An arginine at the end of a short helix stands out on this face of nuclear transport factor 2 from Hexamita inflata. It offers a binder a positive charge, a long flank to lean against and a backbone that can take hydrogen bonds.

The target sequence: MNFDTLAQQFTQFYYSVFSVRQQRVTLINNYMPQCNAVYNGRLYKDHAGLNQLFSARFALGDLQINPTSICACPAGDAVMINVLGNLVEQTGLRAIFSQSFLLVGDGAGNFSIMSDIFAIEMLPEVQQQQMQ

The starting design, an 86-residue minibinder: HLSPTQKKQIKKAKEAIKKFKSEYGIEVKDEFAAFLASDGSDEGYDAAVDAAEALRAEAGAGNEDVEEIFRLTFIVYLLFQPQKKQ

The predicted pose of the binder on its target:
């Protein structure tokens, strides 16, 4: 299996949807019904937790997402994907992020997210001013 | 002590709350003001989100001014994170 190709295709799809505020909530359909999403150390469990996360908590506007490192490795029949990158929020604020996915087979020939660890940090004041 | 970026986003959040009350006649709960004056605690943020959800329920789904409140609240929360983490 070409894990690098899978990781590039999955992250391209994921961030294309994630970057659009109004579409972000539709990503719930790409998660296992019983899943764990941890955003900045806070747990959002299952589809109900994801709905709270995407509809109320992670409320950044439209994003330009720039992955800088995408790695994958097998984990049994699952695939772990790790992403490092930066993003620009619609008002010009810049941040760095990391994200790890555990992808599992969904029984229909597709991969779904079982675990998601996301961390985001706004860039320091000096870097915000220099890049804007 | 607040950075220029923190001050700007807090000011935007206060203006959005003021605009919302003046345009819709809906009273915005004190939890927003308390959060904006706070050090960005998880408990303060949780209360501000609950207040924003109450605004959404009263103003109707899809109200862009309510969604801006959610956006600015989260931005302010993220900007406080480095100070909280020492």
């Amino acid at each position: 299996m070409n894990f690098d190709t899978l990781a590039q295709q999955f992250t391209q799809f994921y961030y294309s949807v994630f970057s659009v505020r109004q579409q972000r909530v539709t990503l719930i359909n790409n998660y296992m019904p019983q899943c764990n999403a941890v955003y900045n150390g806070r747990l959002y469990k299952d589809h109900a937790g994801l709905n709270q996360l995407f509809s109320a908590r992670f409320a950044l506007g439209d994003l330009q997402i720039n992955p800088t490192s995408i790695c994958a490795c097998p984990a049994g029949d699952a695939v772990m994907i790790n992403v490092l990158g930066n993003l620009v929020e619609q008002t010009g604020l810049r941040a760095i992020f990391s994200q790890s996915f555990l992808l599992v087979g969904d029984g229909a020939g597709n991969f779904s997210i079982m675990s998601d660890i996301f961390a985001i940090e706004m860039l320091p004041e000096v870097q915000q001013q220099q890049m804007q | 002590h607040l950075s220029p970026t923190q001050k700007k986003q807090i000011k935007k959040a206060k203006e959005a709350i003021k605009k919302f009350k003046s345009e819709y006649g809906i009273e915005v709960k004190d939890e927003f003001a308390a959060f904006l004056a706070s050090d960005g605690s998880d408990e303060g943020y949780d209360a501000a989100v609950d207040a924003a959800e109450a605004l959404r329920a009263e103003a109707g789904a899809g109200n862009e001014d309510v969604e801006e409140i959610f956006r600015l609240t989260f931005i302010v929360y993220l900007l406080f994170q480095p100070q909280k983490k020492q």

That arginine is the target's R57, and it leads into a loop of F58, A59 and L60. The binder's third helix lies against R57, its fourth runs across the loop toward the target's M122, and its first begins beside the target's E125. All structures and binding effects here are model predictions, so experiments could tell a different story.

Each step mutates the parent, meaning the best design so far. Mutated positions always belong to the binder, and their contact partners to the target.

## Step 1: F74Q

With F74Q, in the fourth helix, the design is predicted to bind better. The phenylalanine rests against the target from R57 to L60. Glutamine still touches F58 and L60, and adds hydrogen bonds to the backbone of R57, A59 and L60. An amide can satisfy exposed backbone groups as a phenyl ring cannot, which probably outweighs some packing lost by the binder's Y45 and I75. This design becomes the parent.

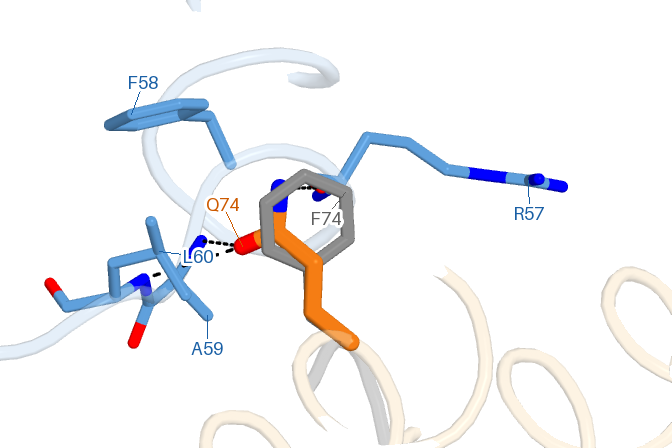
F74Q beside the target's R57 to L60, with the old side chain gray, the new one orange and target residues blue. Here and below, any dashes link polar atoms that lie close in one sampled model; the discussion ignores those that don't recur across predictions.

## Step 2: T5K, R56Q and Q74Y

Together, T5K, R56Q and Q74Y are predicted to bind far worse. Tyrosine at 74 covers the loop without glutamine's hydrogen bonds, and position 56, in the third helix, lets go of the S55 backbone. In the first helix, K5 bonds to the L123 backbone instead of E125, which the binder's S3 and P4 also release. Any of these losses could matter, and the parent stays.

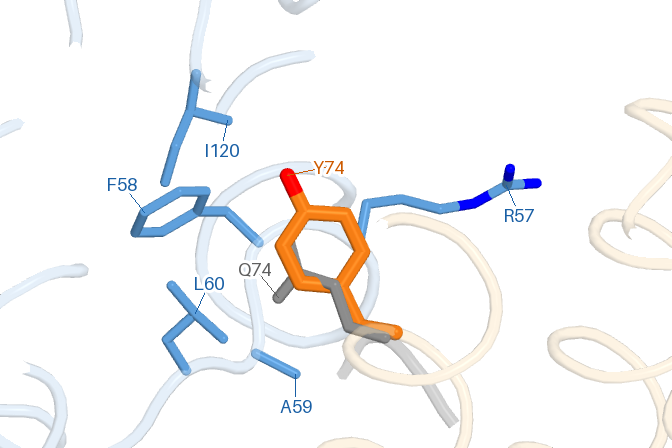
Q74Y with the target's R57 to L60 and I120.

## Step 3: R56G, F70A and R71F

The combination of R56G, F70A and R71F is also predicted to bind far worse. In the parent, R56 bonds to the S55 backbone, while in the fourth helix F70 leans on A56 and R71 pairs with E89. The mutant cannot be placed reliably on the target, so its contacts are unknown, and it is dropped.

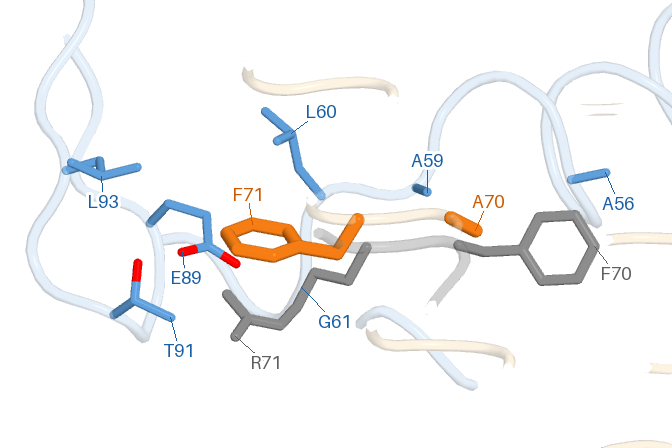
R71F and F70A near the target's A56, A59, L60 and E89.

## Step 4: Q9H

Q9H, in the first helix, leaves predicted binding about the same. Histidine sits against L93 just as glutamine does, suggesting that either can supply this contact. The parent keeps Q9.

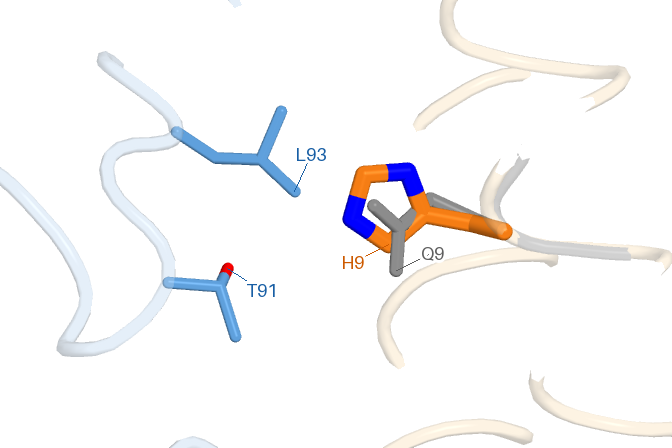
Q9H next to the target's T91 and L93.

## Step 5: E53L, A59V and P82Q

A design carrying E53L, A59V and P82Q is predicted to bind better. In the third helix, L53 has less contact with A56 than the glutamate does, and position 59 has no lasting partner before or after. In the fourth, P82 only grazes E121, whereas Q82 lies along M122, L123 and P124, and the binder's K85 now rests against E121.

The longer contact surface is a plausible cause, although the mutations are not tested separately. All three pass into the new parent.

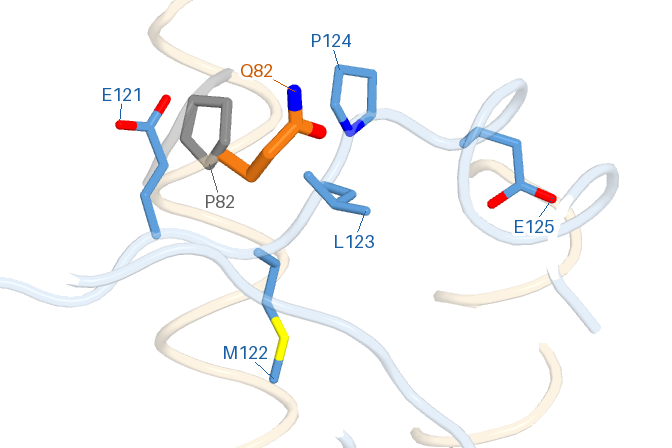
P82Q alongside the target's E121 to E125.

## Step 6: E67K

Predicted binding hardly moves with E67K, in the fourth helix. The salt bridge to R21 goes, but lysine lies against that arginine and the hydrogen bond from the binder's main chain survives. The charge pair therefore looks dispensable. The parent is unchanged.

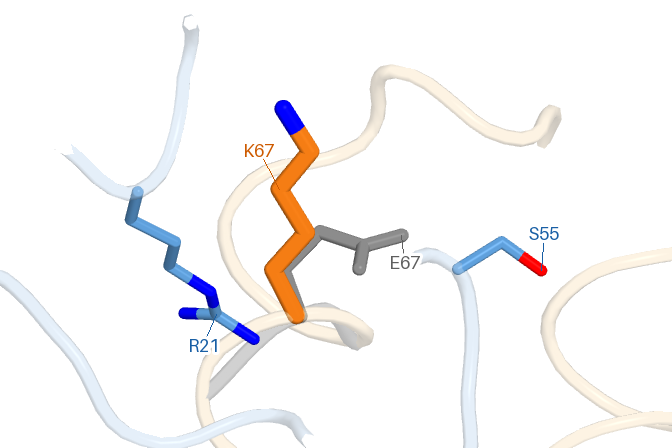
E67K with the target's R21 and S55.

## Step 7: K85R

K85R, late in the fourth helix, is predicted to bind about as well as the parent. Both side chains are long and positive, and both form a salt bridge with E121. Lysine stays.

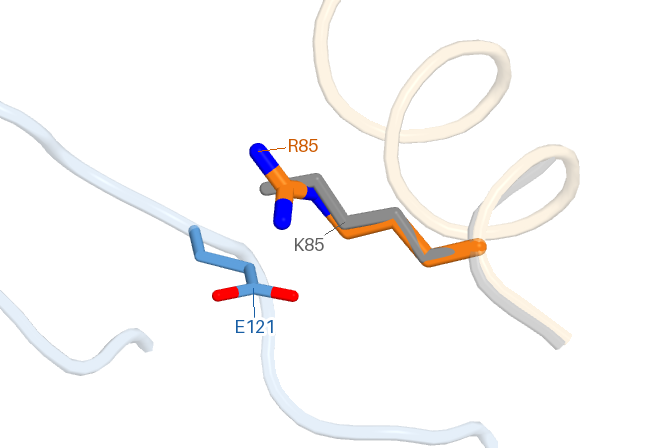
K85R and the target's E121.

## Step 8: R71E

The charge reversal R71E makes no real difference to predicted binding. Arginine touches A59 and L60 and pairs with E89, but sits near the positive R21. Glutamate gives up those contacts and faces a like charge of its own in E89. New contacts from the binder's T5, Q9 and L79 to L93 or T91 may compensate. The mutation is not adopted.

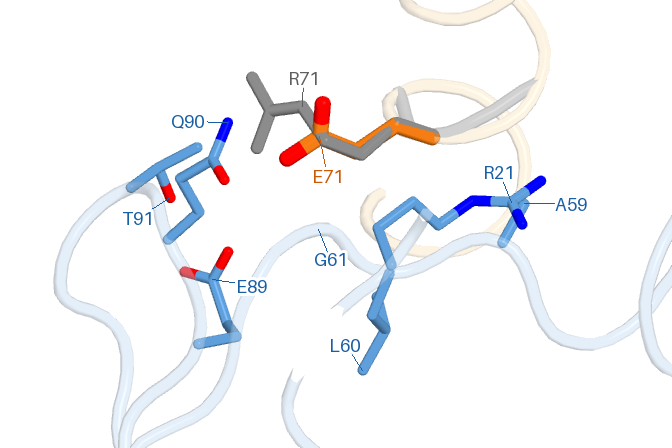
R71E among the target's R21, A59, L60 and E89.

## Step 9: T5S, R71G and Q82E

T5S, R71G and Q82E give a design predicted to bind far worse. Serine keeps only the main-chain bond to E125. Glycine loses the E89 salt bridge, scarcely reaches the loop and may loosen the helix, while E82 brings a negative charge close to E121. The damage cannot be pinned on one mutation, and none is kept.

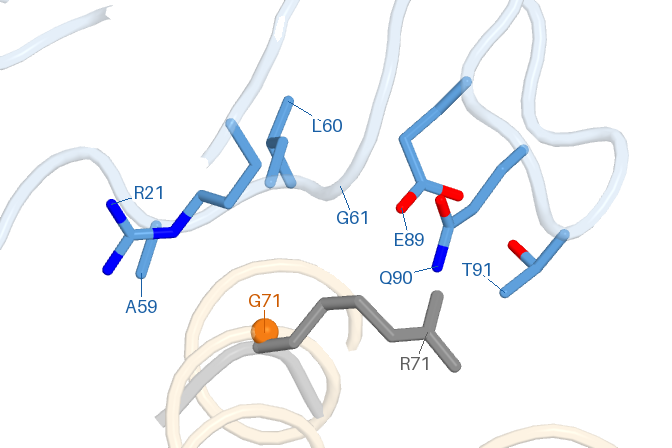
R71G with the target's R21, A59, L60 and E89.

## Step 10: V49A

V49A, in the third helix, is predicted to bind worse. Alanine still touches R57, but presumably covers less of its flank than valine does. Farther off, the binder's E67, R71 and Q82 each lose some contact, hinting at a shift that a new salt bridge from its D50 to R57 does not repay. Valine remains.

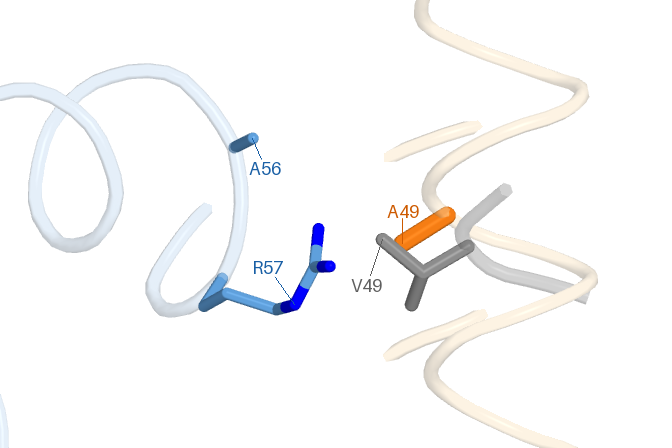
V49A beside the target's A56 and R57.

## Step 11: Y45H

For Y45H, also in the third helix, predicted binding is essentially unchanged. Tyrosine hydrogen-bonds to the R57 backbone, while the shorter histidine just brushes that residue. The binder's Q74 loses its bond to R57 too, so these particular bonds seem expendable. The parent keeps Y45.

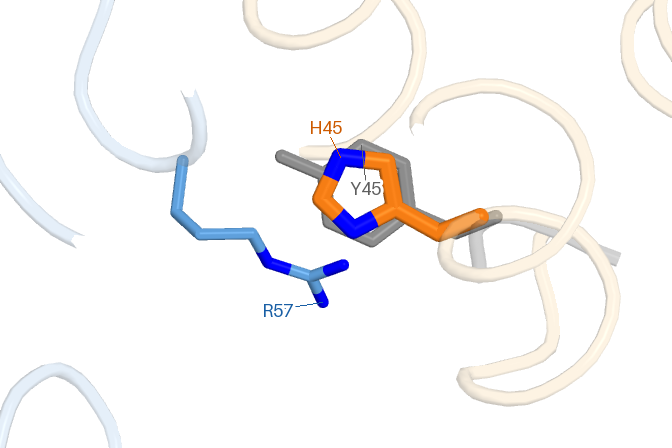
Y45H and the target's R57.

## Step 12: I75K

The fourth-helix mutation I75K is predicted to bind far worse. Isoleucine only skims L60, E89 and L93. Lysine looks better connected, lying against both leucines, pairing with E89 and bonding to T91. However, the binder's S3 and P4 lose E125. Fitting a long, charged side chain between leucines may cost more in displaced water and shifted geometry than the new bonds return. The mutation is discarded.

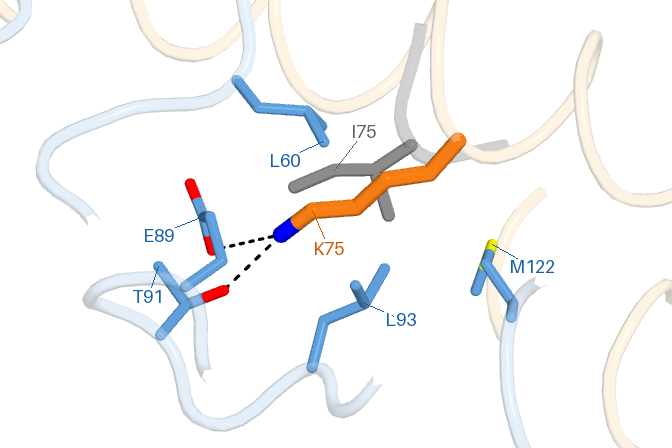
I75K among the target's L60, E89, T91, L93 and M122.

## Step 13: P4H, T5Y and E67Q

Combining P4H, T5Y and E67Q yields a design predicted to bind worse. In the first helix, H4 trades proline's packing against E125 for a main-chain bond, and Y5 spreads over E125 and Q128 but lacks threonine's side-chain hydrogen bond. Q67 loses the R21 salt bridge, which step 6 suggests is tolerable. That casts suspicion on the first helix without proving it. The parent stands.

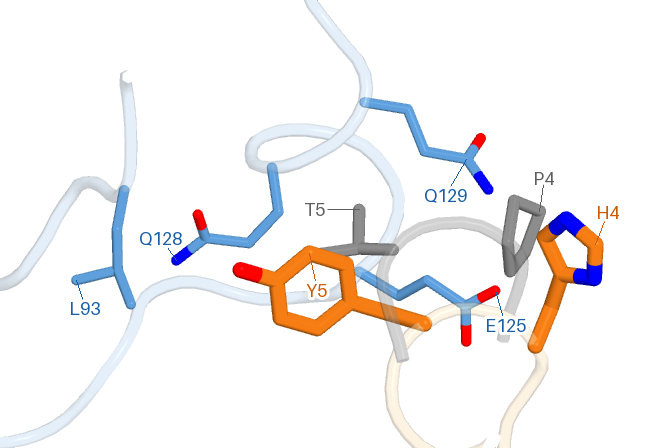
T5Y and P4H near the target's L93, E125, Q128 and Q129.

## Step 14: I75V

With I75V, the design is predicted to bind much as the parent does. Valine, like isoleucine, makes only glancing contact with L60 and L93. Read alongside step 12, this suggests the spot suits a compact, nonpolar side chain. Isoleucine is retained.

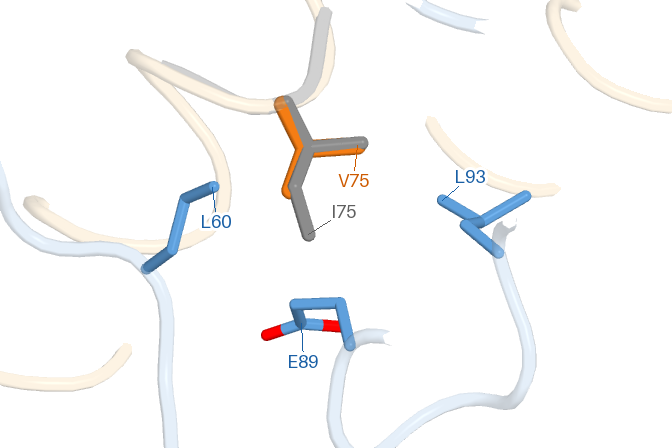
I75V with the target's L60, E89 and L93.

## Step 15: P4A, E67D and F70Y

The trio P4A, E67D and F70Y is predicted to bind far worse. Alanine has little of proline's contact with E125, the shorter aspartate makes no salt bridge with R21, and the ring at 70 shifts from A56 to A59. These modest changes do not clearly explain so large a drop. None is carried forward.

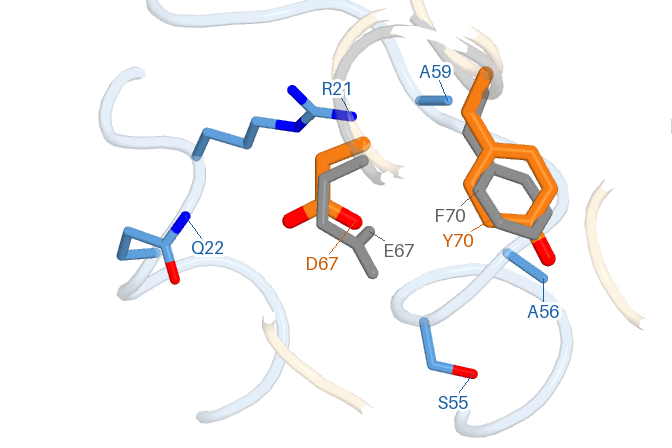
F70Y and E67D near the target's R21, S55, A56 and A59.

## Step 16: A16V, Q74E and Q82L

With A16V, Q74E and Q82L, the design is predicted to bind worse. Position 16, in the first helix, stays clear of the target. E74 keeps backbone bonds to A59 and L60 and gains Y39, but loses R57 and brings a charge against the loop. L82 touches only M122, giving up L123 and P124. Either interface mutation could be responsible, and the parent holds.

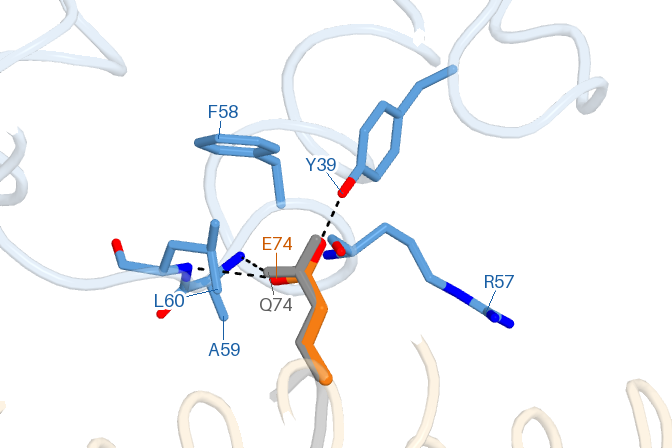
Q74E with the target's Y39 and R57 to L60.

## What this target wants

The best design comes from step 5 and carries E53L, A59V, F74Q and P82Q. It is predicted to bind far better than the start, with a confidently modelled interface.

Its sequence: HLSPTQKKQIKKAKEAIKKFKSEYGIEVKDEFAAFLASDGSDEGYDAAVDAALALRAEVGAGNEDVEEIFRLTQIVYLLFQQQKKQ

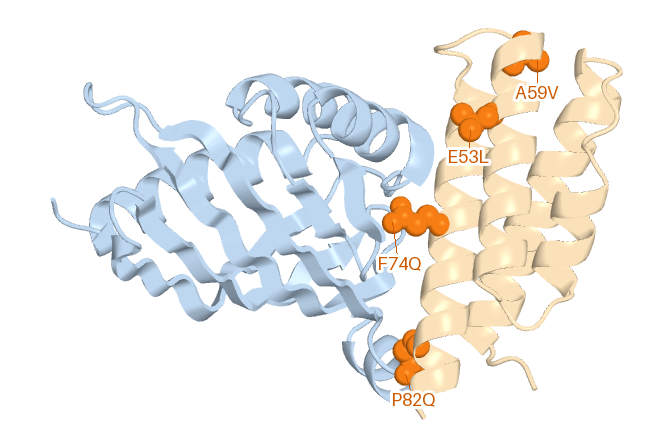
The final complex, with the target pale blue, the binder pale orange and side chains that differ from the start as orange spheres.

Most clearly, the predictions favor glutamine at binder position 74, where its amide bonds to the backbone of the target's R57 to L60 stretch. Around the target's R57, they prefer valine to alanine at 49, with the binder's D46 supplying a salt bridge. The binder's L78 and L79 provide nonpolar cover for M122, although neither is varied here.

On evidence from combined mutations only, they also favor glutamine at 82, phenylalanine at 70, arginine at 56, and the binder's S3, P4 and T5 gathered around E125. Positions 9, 45, 67, 71 and 85 each tolerate the single substitution tried, even a charge reversal at 67 or 71.

The clearest thing to avoid is lysine at 75, where compact isoleucine or valine fares much better. Aromatic or acidic residues at 74 and glycine at 71 also appear in designs predicted to bind worse, though for tyrosine, glutamate and glycine the blame may be shared with other mutations.